# Fitting an antibody to a charged loop and a lysine-studded helix

This site posed a problem of mixed chemistry. On the target, a bacterial protein of the Activator of Hsp90 ATPase 1 family, a polar loop with adjacent opposite charges lay near a helical surface where lysines sat among hydrophobic side chains. An antibody Fv had to cover the greasy parts while accommodating the charges. All structures and outcomes here came from a prediction model, so real binding may differ.

Target sequence: MKKSVITATLKTDIKKVWEVVTNNNEYEWRSDLSKIDVSADGNSFMEYTKDNFTTEFNITLKKPYERYEFDMTNKNMKGHWIGVFTPVNNGTKIEFTEEVSVNNPLMNLFAGLYIKKQQLVYIADLRKKLDEI

Starting Fv: VH: EVQLVESGGGLVQPGGSLRLSCAASGFTIRNYSMHWVRQAPGKGLEWVGALYPNGSADYNSNLKSRFTISRDTSKNTVYLQMNSLRAEDTAVYYCAREILLFDLHILAYWGQGTLVTVSS VL: DIQMTQSPSSLSASVGDRVTITCRASESIDVFVSWYQQKPGKAPKLLIYNADYLYSGVPSRFSGSGSGTDFTLTISSLQPEDFATYYCKQDLTVRNTFGQGTKVEIK

In silico complex, binder last:
Amino acid sequence: MKKSVITATLKTDIKKVWEVVTNNNEYEWRSDLSKIDVSADGNSFMEYTKDNFTTEFNITLKKPYERYEFDMTNKNMKGHWIGVFTPVNNGTKIEFTEEVSVNNPLMNLFAGLYIKKQQLVYIADLRKKLDEI
Amino acid sequence: EVQLVESGGGLVQPGGSLRLSCAASGFTIRNYSMHWVRQAPGKGLEWVGALYPNGSADYNSNLKSRFTISRDTSKNTVYLQMNSLRAEDTAVYYCAREILLFDLHILAYWGQGTLVTVSS
Amino acid sequence: DIQMTQSPSSLSASVGDRVTITCRASESIDVFVSWYQQKPGKAPKLLIYNADYLYSGVPSRFSGSGSGTDFTLTISSLQPEDFATYYCKQDLTVRNTFGQGTKVEIK
């Protein structure tokens, strides 16, 4: 089990931050993805990376402007993601937690580094989408 | 055993074109990001570009309009097409593979390089 | 693009010396830096990845450190086979930028 937490303070109001993070139909701002397919009922989605990894996501909690959670599964790992959104003076604090179990224990170190890198890239993409950088 | 063998280098006149090949063995190129890196005589290493497993590519911004990376997965071979060649393109061109399937951008495996000389 | 500024450009040292090479990124790259050794006429060889992880088969006299923007490669006791040019590379983004290189020469 690997756990990685990233925290950021954004200058953008919480409703806009929530809309960008939770809208799986608009994903061009994500530099690591080639496609997202959203299920007909909206409760799950599939992310496709440029490396041809496909990950299935199932939404487990959606409290508007407060908390967003989903499970994730692919051939190499399974995990859980938690997003906490807190209004702050003229902006939004976010805390994103990712917990992952990898299928191959020899891959544990590299999986952990990959998750950390993906979190850093995600925050950079998000700031660019929000016109903060 | 992972091996990368570059070929197709040689002498070419300015404005000309050349296609380099990188024949891979010991792994399936479809599964890894593959890179081209060049080194002018007496100079440092310069990243040229990379081809992702999904077939899309990224390039050094200074080379993007003239260079194209492609592959033939049936031959397990990556290509670098170079057009409108200039004297400053004279270099040894290396093919490289990332350390793992994960997108870590760490170049663990390199070929021997092939020399391209652009001269009148 | 993230620029990597490497120093010194060259240095002279004796067998047994402790050698330190530095690399600075133009913006934070966390720990995502790798180090390469290149001998004349040969392809680069990976030494260190993710700032301080030693690649398989690399002698333990090599070590790396740093995070954020400032990184170092250290050779604790220089050996004759260590005379080469050393490069850092940022690994955070796909647009790989190498440092300019540091040539290590025998005194």
């Amino acid at each position: 089990m690997k756990k990685s937490v990233i925290t950021a303070t954004l200058k953008t109001d919480i409703k806009k931050v929530w809309e960008v993070v939770t809208n799986n139909n608009e994903y061009e701002w994500r530099s690591d993805l080639s496609k997202i397919d959203v299920s007909a009922d909206g409760n799950s989605f599939m992310e496709y990376t440029k490396d041809n990894f496909t990950t299935e996501f199932n939404i487990t909690l959606k409290k508007p402007y407060e908390r967003y959670e989903f499970d994730m599964t692919n051939k190499n790992m399974k995990g859980h993601w938690i997003g906490v959104f807190t209004p702050v003076n003229n902006g939004t604090k976010i805390e994103f937690t990712e917990e992952v179990s990898v299928n191959n224990p020899l891959m544990n170190l590299f999986a952990g580094l990959y998750i950390k890198k993906q979190q850093l890239v995600y925050i950079a993409d998000l700031r660019k989408k929000l016109d903060e950088i | 055993e992972v091996q990368l063998v570059e070929s197709g280098g040689g002498l070419v006149q300015p404005g000309g074109s050349l296609r380099l090949s990188c024949a891979a063995s010991g792994f399936t190129i479809r599964n890894y990001s593959m890179h081209w890196v060049r080194q002018a005589p007496g100079k440092g290493l310069e990243w040229v570009g990379a081809l992702y497993p999904n077939g899309s590519a990224d390039y050094n911004s200074n080379l993007k309009s003239r260079f194209t990376i492609s592959r033939d997965t049936s031959k397990n071979t990556v290509y670098l097409q170079m057009n409108s060649l200039r004297a400053e393109d004279t270099a040894v061109y290396y093919c490289a593979r990332e350390i793992l399937l994960f997108d870590l951008h760490i170049l663990a495996y390199w070929g021997q390089g092939t020399l391209v000389t652009v001269s009148s | 693009d993230i620029q990597m500024t490497q120093s010194p450009s060259s240095l002279s040292a004796s067998v047994g010396d402790r050698v330190t090479i530095t690399c600075r990124a133009s913006e934070s790259i966390d720990v995502f830096v790798s180090w390469y050794q290149q001998k004349p006429g040969k392809a680069p060889k990976l030494l260190i990845y993710n700032a301080d992880y030693l690649y398989s088969g690399v002698p333990s006299r090599f070590s790396g450190s740093g995070s954020g923007t400032d990184f170092t490669l250290t050779i604790s006791s220089l050996q004759p086979e260590d005379f080469a040019t050393y490069y850092c590379k940022q690994d955070l983004t796909v647009r790989n930028t190498f440092g300019q290189g540091t040539k290590v020469e025998i005194k």

Numbering is sequential along each chain and follows no antibody scheme. Binder residues are labelled heavy or light, and unlabelled residues are the target's. Each mutant was made from, and compared with, the best design so far, called the parent.

At the start, CDR-H2 lay along the Lys50–Asp51–Asn52 loop, CDR-H3 reached Phe110 and Tyr114, and the light chain covered Leu113, Lys116, Lys117 and Leu120.

## The helix face and its neighbors

Light V31I/D91L ranked far lower than the starting design. Light Val31 had only grazed Lys116, while light Asp91 had hydrogen-bonded to Lys117 through its backbone. Leucine keeps those backbone atoms, but removing a carboxylate near a lysine may have been costly. The mutant could not be placed reliably on the target, so neither mutation could be singled out.

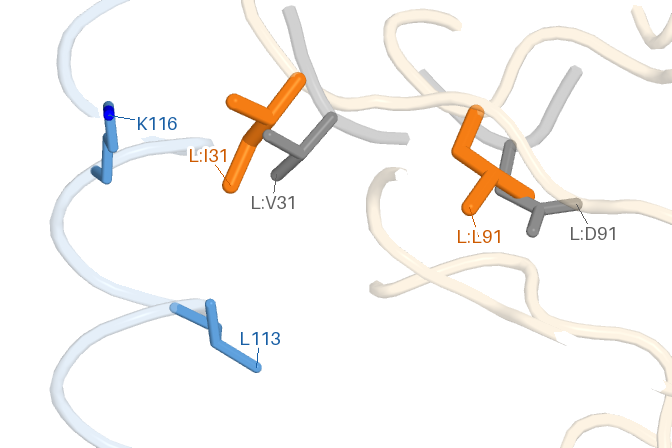
Light V31I/D91L near Leu113 and Lys116, with old side chains gray, new ones orange and target residues blue, as in the other close-ups. Throughout, dashed lines are the polar contacts of just the one model drawn; a bond that most other predictions lack is treated as absent in the text.

Heavy N54D/L101F with light D30Y ranked better and became the parent. Heavy Asp54 kept the asparagine's packing and backbone-to-backbone hydrogen bond with Lys50, now with a complementary charge. Heavy Phe101 settled against Phe53, which the leucine had hardly reached. Light Tyr30 gave up a salt bridge to Lys116 and instead lay against that lysine, while still touching Leu120. An aromatic ring suits a lysine's long carbon stem, though any of the three mutations could have driven the gain.

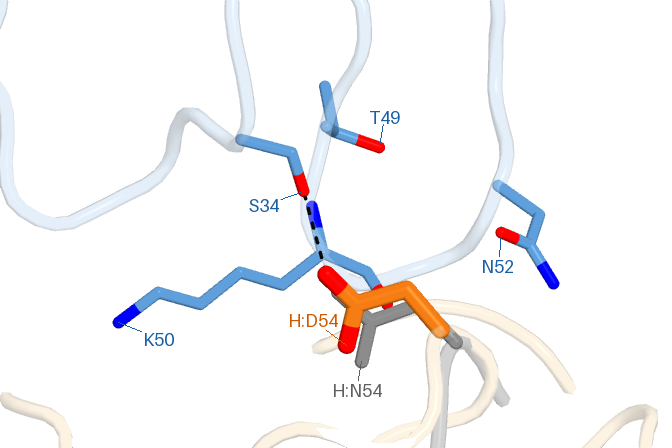
Heavy N54D beside Ser34, Thr49, Lys50 and Asn52.

## Around the Lys50–Asp51 loop

Heavy P53K/H105D with light V94R was expected to be a much weaker binder. In the parent, heavy Pro53 rested on Asp51 and made a backbone hydrogen bond to Asn52, heavy His105 brushed Lys117, and light Val94 had no consistent partner. The model found no dependable arrangement for the mutant, leaving the roles of the three new charges unresolved.

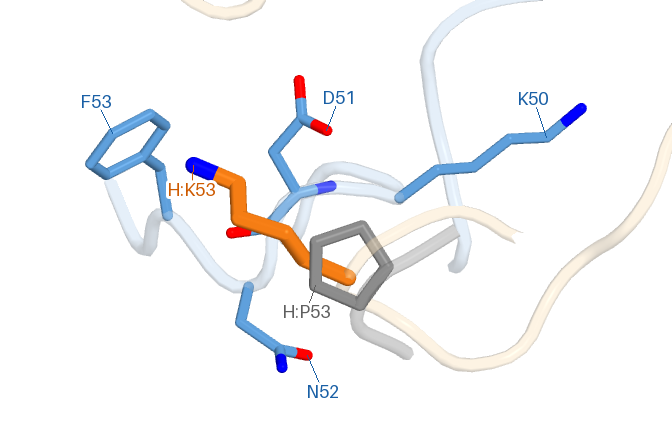
Heavy P53K laid onto the parent's pose, with Lys50, Asp51, Asn52 and Phe53.

Heavy D103G with light V94R ranked higher, and both were carried forward. Heavy Asp103 had made a backbone hydrogen bond to Asp51, but also held its negative charge close to that residue's. Glycine removed this likely repulsion, and its backbone bonded to Lys117. Light Arg94 reached Lys50, where valine had touched nothing, although this paired two positive charges. Heavy Ile99, Leu100 and His105 gained contacts with Phe110, Met107 and Lys117 respectively, while heavy Asp58 lost a salt bridge to Lys50. Making the surface near Asp51 less negative was a plausible shared explanation.

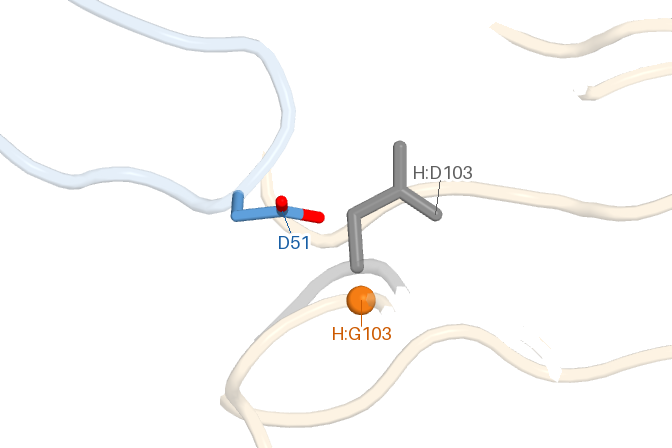
Heavy D103G next to Asp51.

Heavy P53K on its own ranked worse. The lysine still lay against Asp51 and Asn52, and traded the proline's hydrogen bond to Asn52 for bonds to the backbones of Lys50 and Asp51. Light Leu92 gained packing on Lys117 and Val121, and light Arg94 formed a salt bridge with Asp51, but heavy His105 lost its hold on Lys117. That loss may have mattered, as may the loss of the proline ring, which restricts a loop's shape.

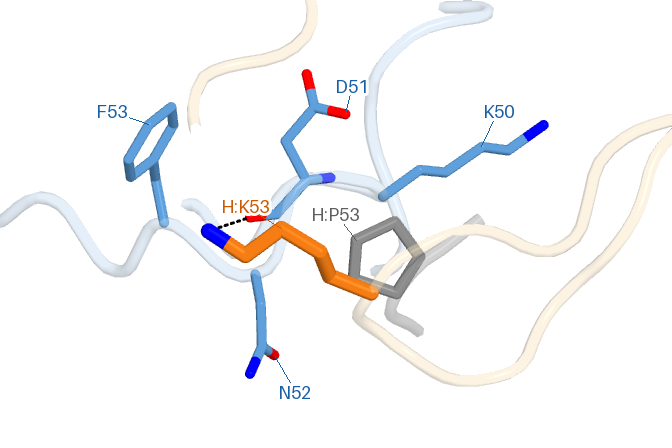
Heavy P53K with Lys50, Asp51, Asn52 and Phe53.

## The hydrophobic patch and the light-chain loops

Heavy F102P with light D52K ranked better and took over as parent. Heavy Phe102 had spanned Phe53, Met107, Phe110, Ala111 and Tyr114, whereas proline touched only Phe53. However, heavy Phe101 took up Met107, Phe110 and Ala111, as heavy Leu100 withdrew from the first two. The patch thus kept an aromatic cover, perhaps on a stiffer loop. Light position 52 had no lasting target contact with either residue, but its charge reversal could still have contributed.

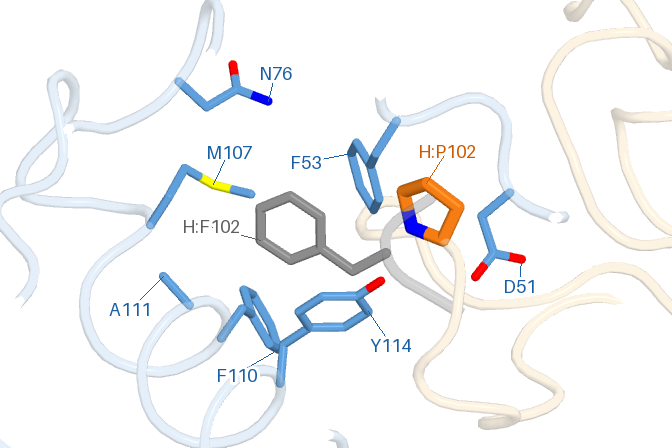
Heavy F102P among target residues including Phe53, Met107, Phe110, Ala111 and Tyr114.

Light L92E/R94K ranked much lower, and the Fv adopted a different pose. Light Leu92 had packed against Leu120, and light Arg94 had lain along Lys50 while forming a salt bridge with Asp51. In the new pose, light Glu92 paired with Lys75 and light Lys94 found no stable partner. Glutamate is a poor match for a leucine surface, and lysine lacks arginine's broad hydrogen-bonding head, so either mutation might have dislodged CDR-L3.

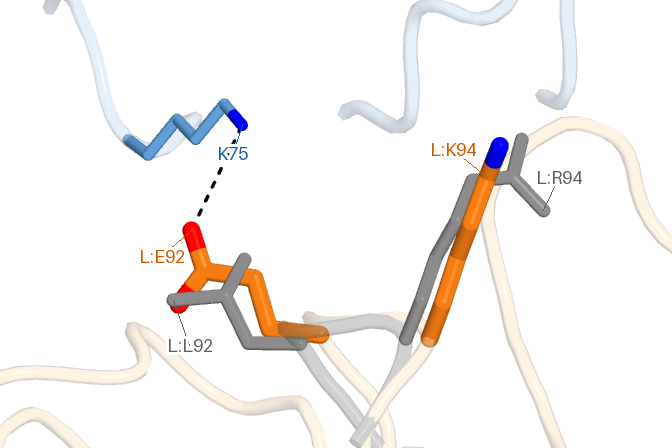
Light L92E/R94K with Lys75, the parent laid onto the mutant's pose.

For heavy I99R with light N50H, the prediction was a far weaker binder. Heavy Ile99 had touched Phe110, and light Asn50 had touched Leu113. A charge at the hydrophobic patch or a bulkier ring against the helix could each have interfered, but the mutant's placement was too uncertain to tell.

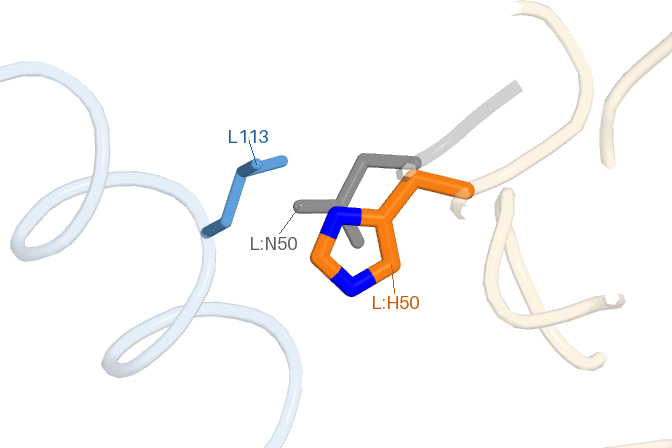
Light N50H beside Leu113.

## CDR-H2 and contacts across the site

Heavy P53I/D54N ranked below the parent. Isoleucine met Asp51 and Asn52 just as proline had. Heavy Asn54 preserved the contacts with Lys50 but lacked the hydrogen bond to Ser34 that the aspartate made in this parent. The result was consistent with a useful carboxylate there, although the proline had been removed too.

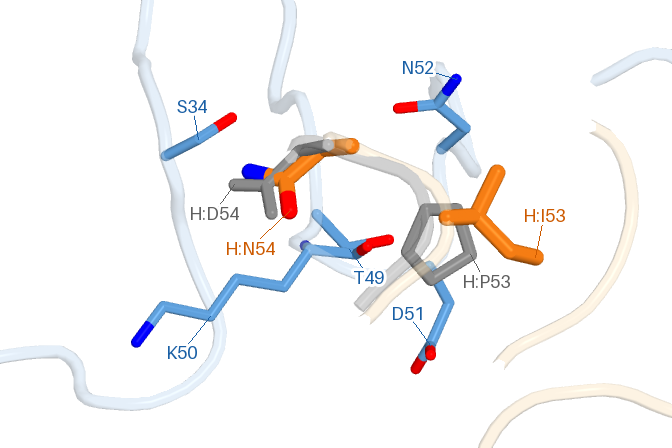
Heavy P53I/D54N with Ser34, Thr49, Lys50, Asp51 and Asn52.

Heavy P53K with light Y30D ranked far worse. The lysine again added hydrogen bonds to the backbones of Lys50 and Asp51. Light Asp30 stayed in touch with Lys116 and Leu120 and restored the original salt bridge. Because heavy P53K alone had cost less, the tyrosine seemed more valuable than that exposed ion pair, though the two mutants had different parents.

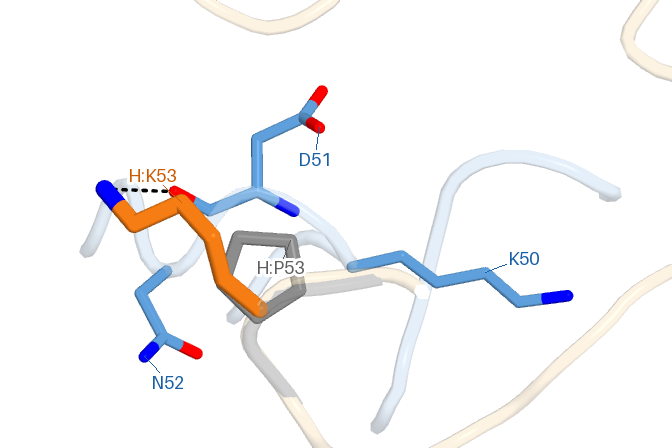
Heavy P53K against Lys50, Asp51 and Asn52.

Heavy P53V alone was expected to be a weaker binder. Valine kept the packing on Asp51 and Asn52 and added a backbone-to-backbone hydrogen bond with Lys50, so the contacts did not explain the drop. Since this small neutral residue lost ground as lysine had, proline's backbone constraint looked a likelier explanation than size or charge.

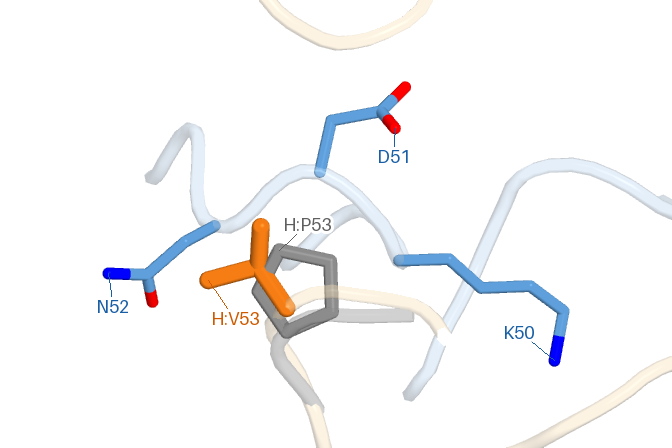
Heavy P53V with Lys50, Asp51 and Asn52.

Heavy P53L/L104P fell far down the ranking. Besides removing the proline at Asp51 and Asn52, it replaced heavy Leu104, which had packed on Phe110 and Tyr114 and made a backbone hydrogen bond to Lys117. A second consecutive constraint so near heavy Pro102 may have distorted CDR-H3, but no trustworthy pose emerged to check this.

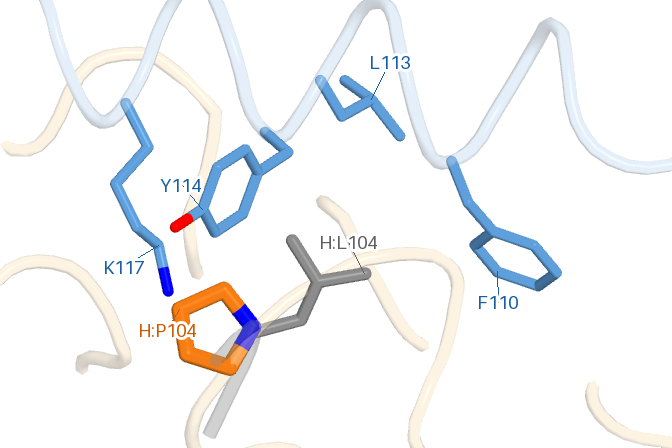
Heavy L104P laid onto the parent's pose, with Phe110, Leu113, Tyr114 and Lys117.

## The rim and Lys117

Light T93L ranked higher and became the parent. Threonine had made no regular target contact, and leucine only just reached Ala124. Meanwhile heavy Ile99 lost Phe110, and heavy Phe101 lost Phe53 and Ala111. The gain belonged to this one mutation, but the contacts offered little reason for it. A little extra hydrophobic cover or a change in CDR-L3 shape was possible.

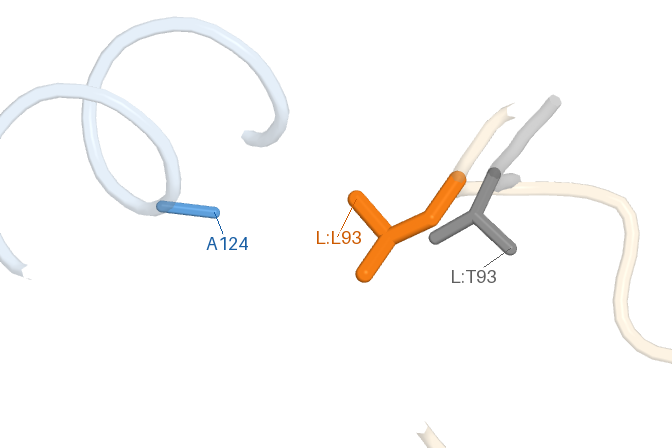
Light T93L near Ala124.

Heavy P53K/H105D with light V33L ranked much worse. Heavy Lys53 again bonded to the backbones of Lys50 and Asp51, and heavy Asp105 turned the histidine's hydrogen bond with Lys117 into a salt bridge. Light position 33 stayed off the target. Heavy Ile99 regained Phe110, and heavy Phe101 picked up Ala111 and Tyr114. These additions did not account for the decline, which may have reflected the missing proline, the cost of burying an aspartate, or altered packing within the light chain.

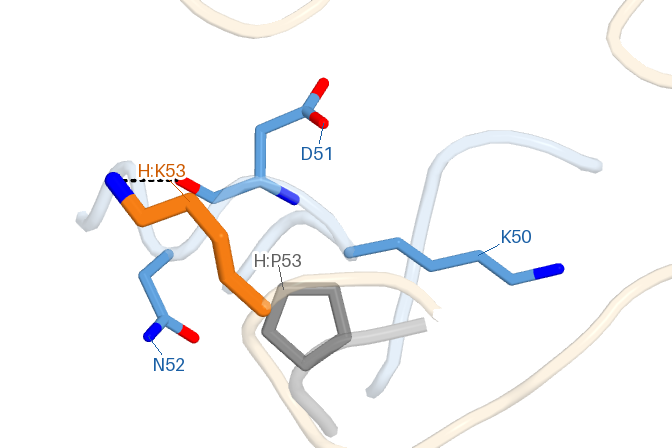
Heavy P53K alongside Lys50, Asp51 and Asn52.

Heavy R30S left the ranking essentially unchanged, and the parent was retained. Neither arginine nor serine engaged the target consistently, which suggested that this CDR-H1 position mattered little.

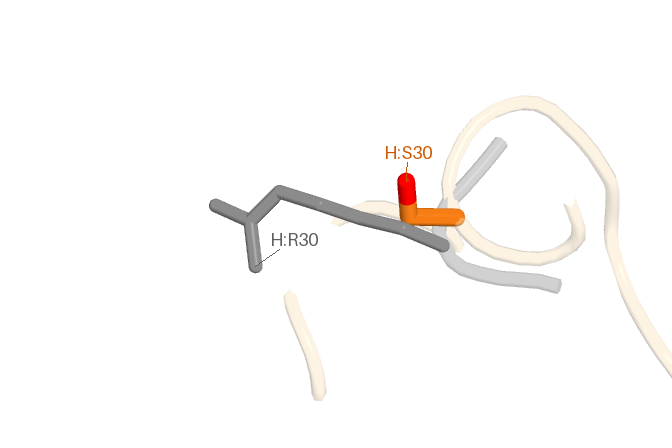
Heavy R30S, with no target residue close enough to be drawn.

Heavy P53E with light F32Y ranked lower. Glutamate kept the packing on Asp51 and Asn52 and swapped the backbone hydrogen bond to Asn52 for one to Lys50, but brought an acid close to Asp51. Light Tyr32 retained the phenylalanine's packing on Leu113, Lys117 and Leu120 and added hydrogen bonds to the target backbone there. Heavy Ile99 also gained Phe110, and heavy Phe101 gained Phe53 and Tyr114. Losing the proline could have been enough to cause the drop, so the tyrosine's own effect remained unknown.

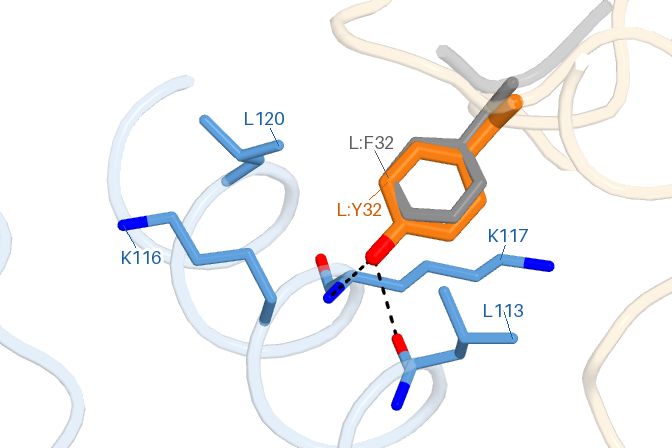
Light F32Y with Leu113, Lys116, Lys117 and Leu120.

## The assembled interface

The best design carried heavy N54D/L101F/F102P/D103G and light D30Y/D52K/T93L/V94R. It ranked far above the start, with a confidently modelled interface.

Final Fv: VH: EVQLVESGGGLVQPGGSLRLSCAASGFTIRNYSMHWVRQAPGKGLEWVGALYPDGSADYNSNLKSRFTISRDTSKNTVYLQMNSLRAEDTAVYYCAREILFPGLHILAYWGQGTLVTVSS VL: DIQMTQSPSSLSASVGDRVTITCRASESIYVFVSWYQQKPGKAPKLLIYNAKYLYSGVPSRFSGSGSGTDFTLTISSLQPEDFATYYCKQDLLRRNTFGQGTKVEIK

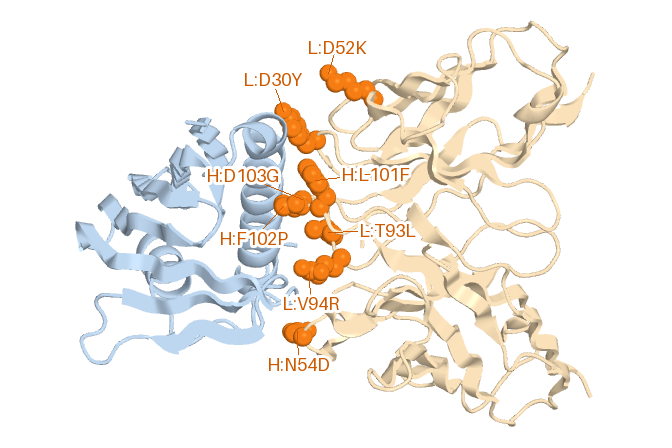
The final complex, with the target pale blue, the binder pale orange and side chains that differ from the start as orange spheres.

## What the target wants

At the charged loop, the predictions favored heavy Tyr52 and Asp54 against Lys50, with the aspartate also bonding to Ser34, and light Arg94 pairing with Asp51. Proline at heavy 53 was the best-supported preference, since every mutant that replaced it ranked lower.

On the helix, they favored hydrophobic cover: heavy Phe101 on Phe110, heavy Pro102 on Tyr114, light Tyr30 and Phe32 over the lysine stems and Leu120, and light Leu92 on Leu120 and Val121. Light Asn50 touched Leu113, and leucine was preferred to threonine at light 93. Lys117 was held by hydrogen bonds from heavy His105 and the backbones of heavy Gly103 and light Asp91.

The predictions argued against crowding Asp51 with acids, putting charges on the hydrophobic contacts, and assuming that an added salt bridge or hydrogen bond would help. Most of these preferences came from combined mutations, so they applied more securely to the combinations than to any one residue.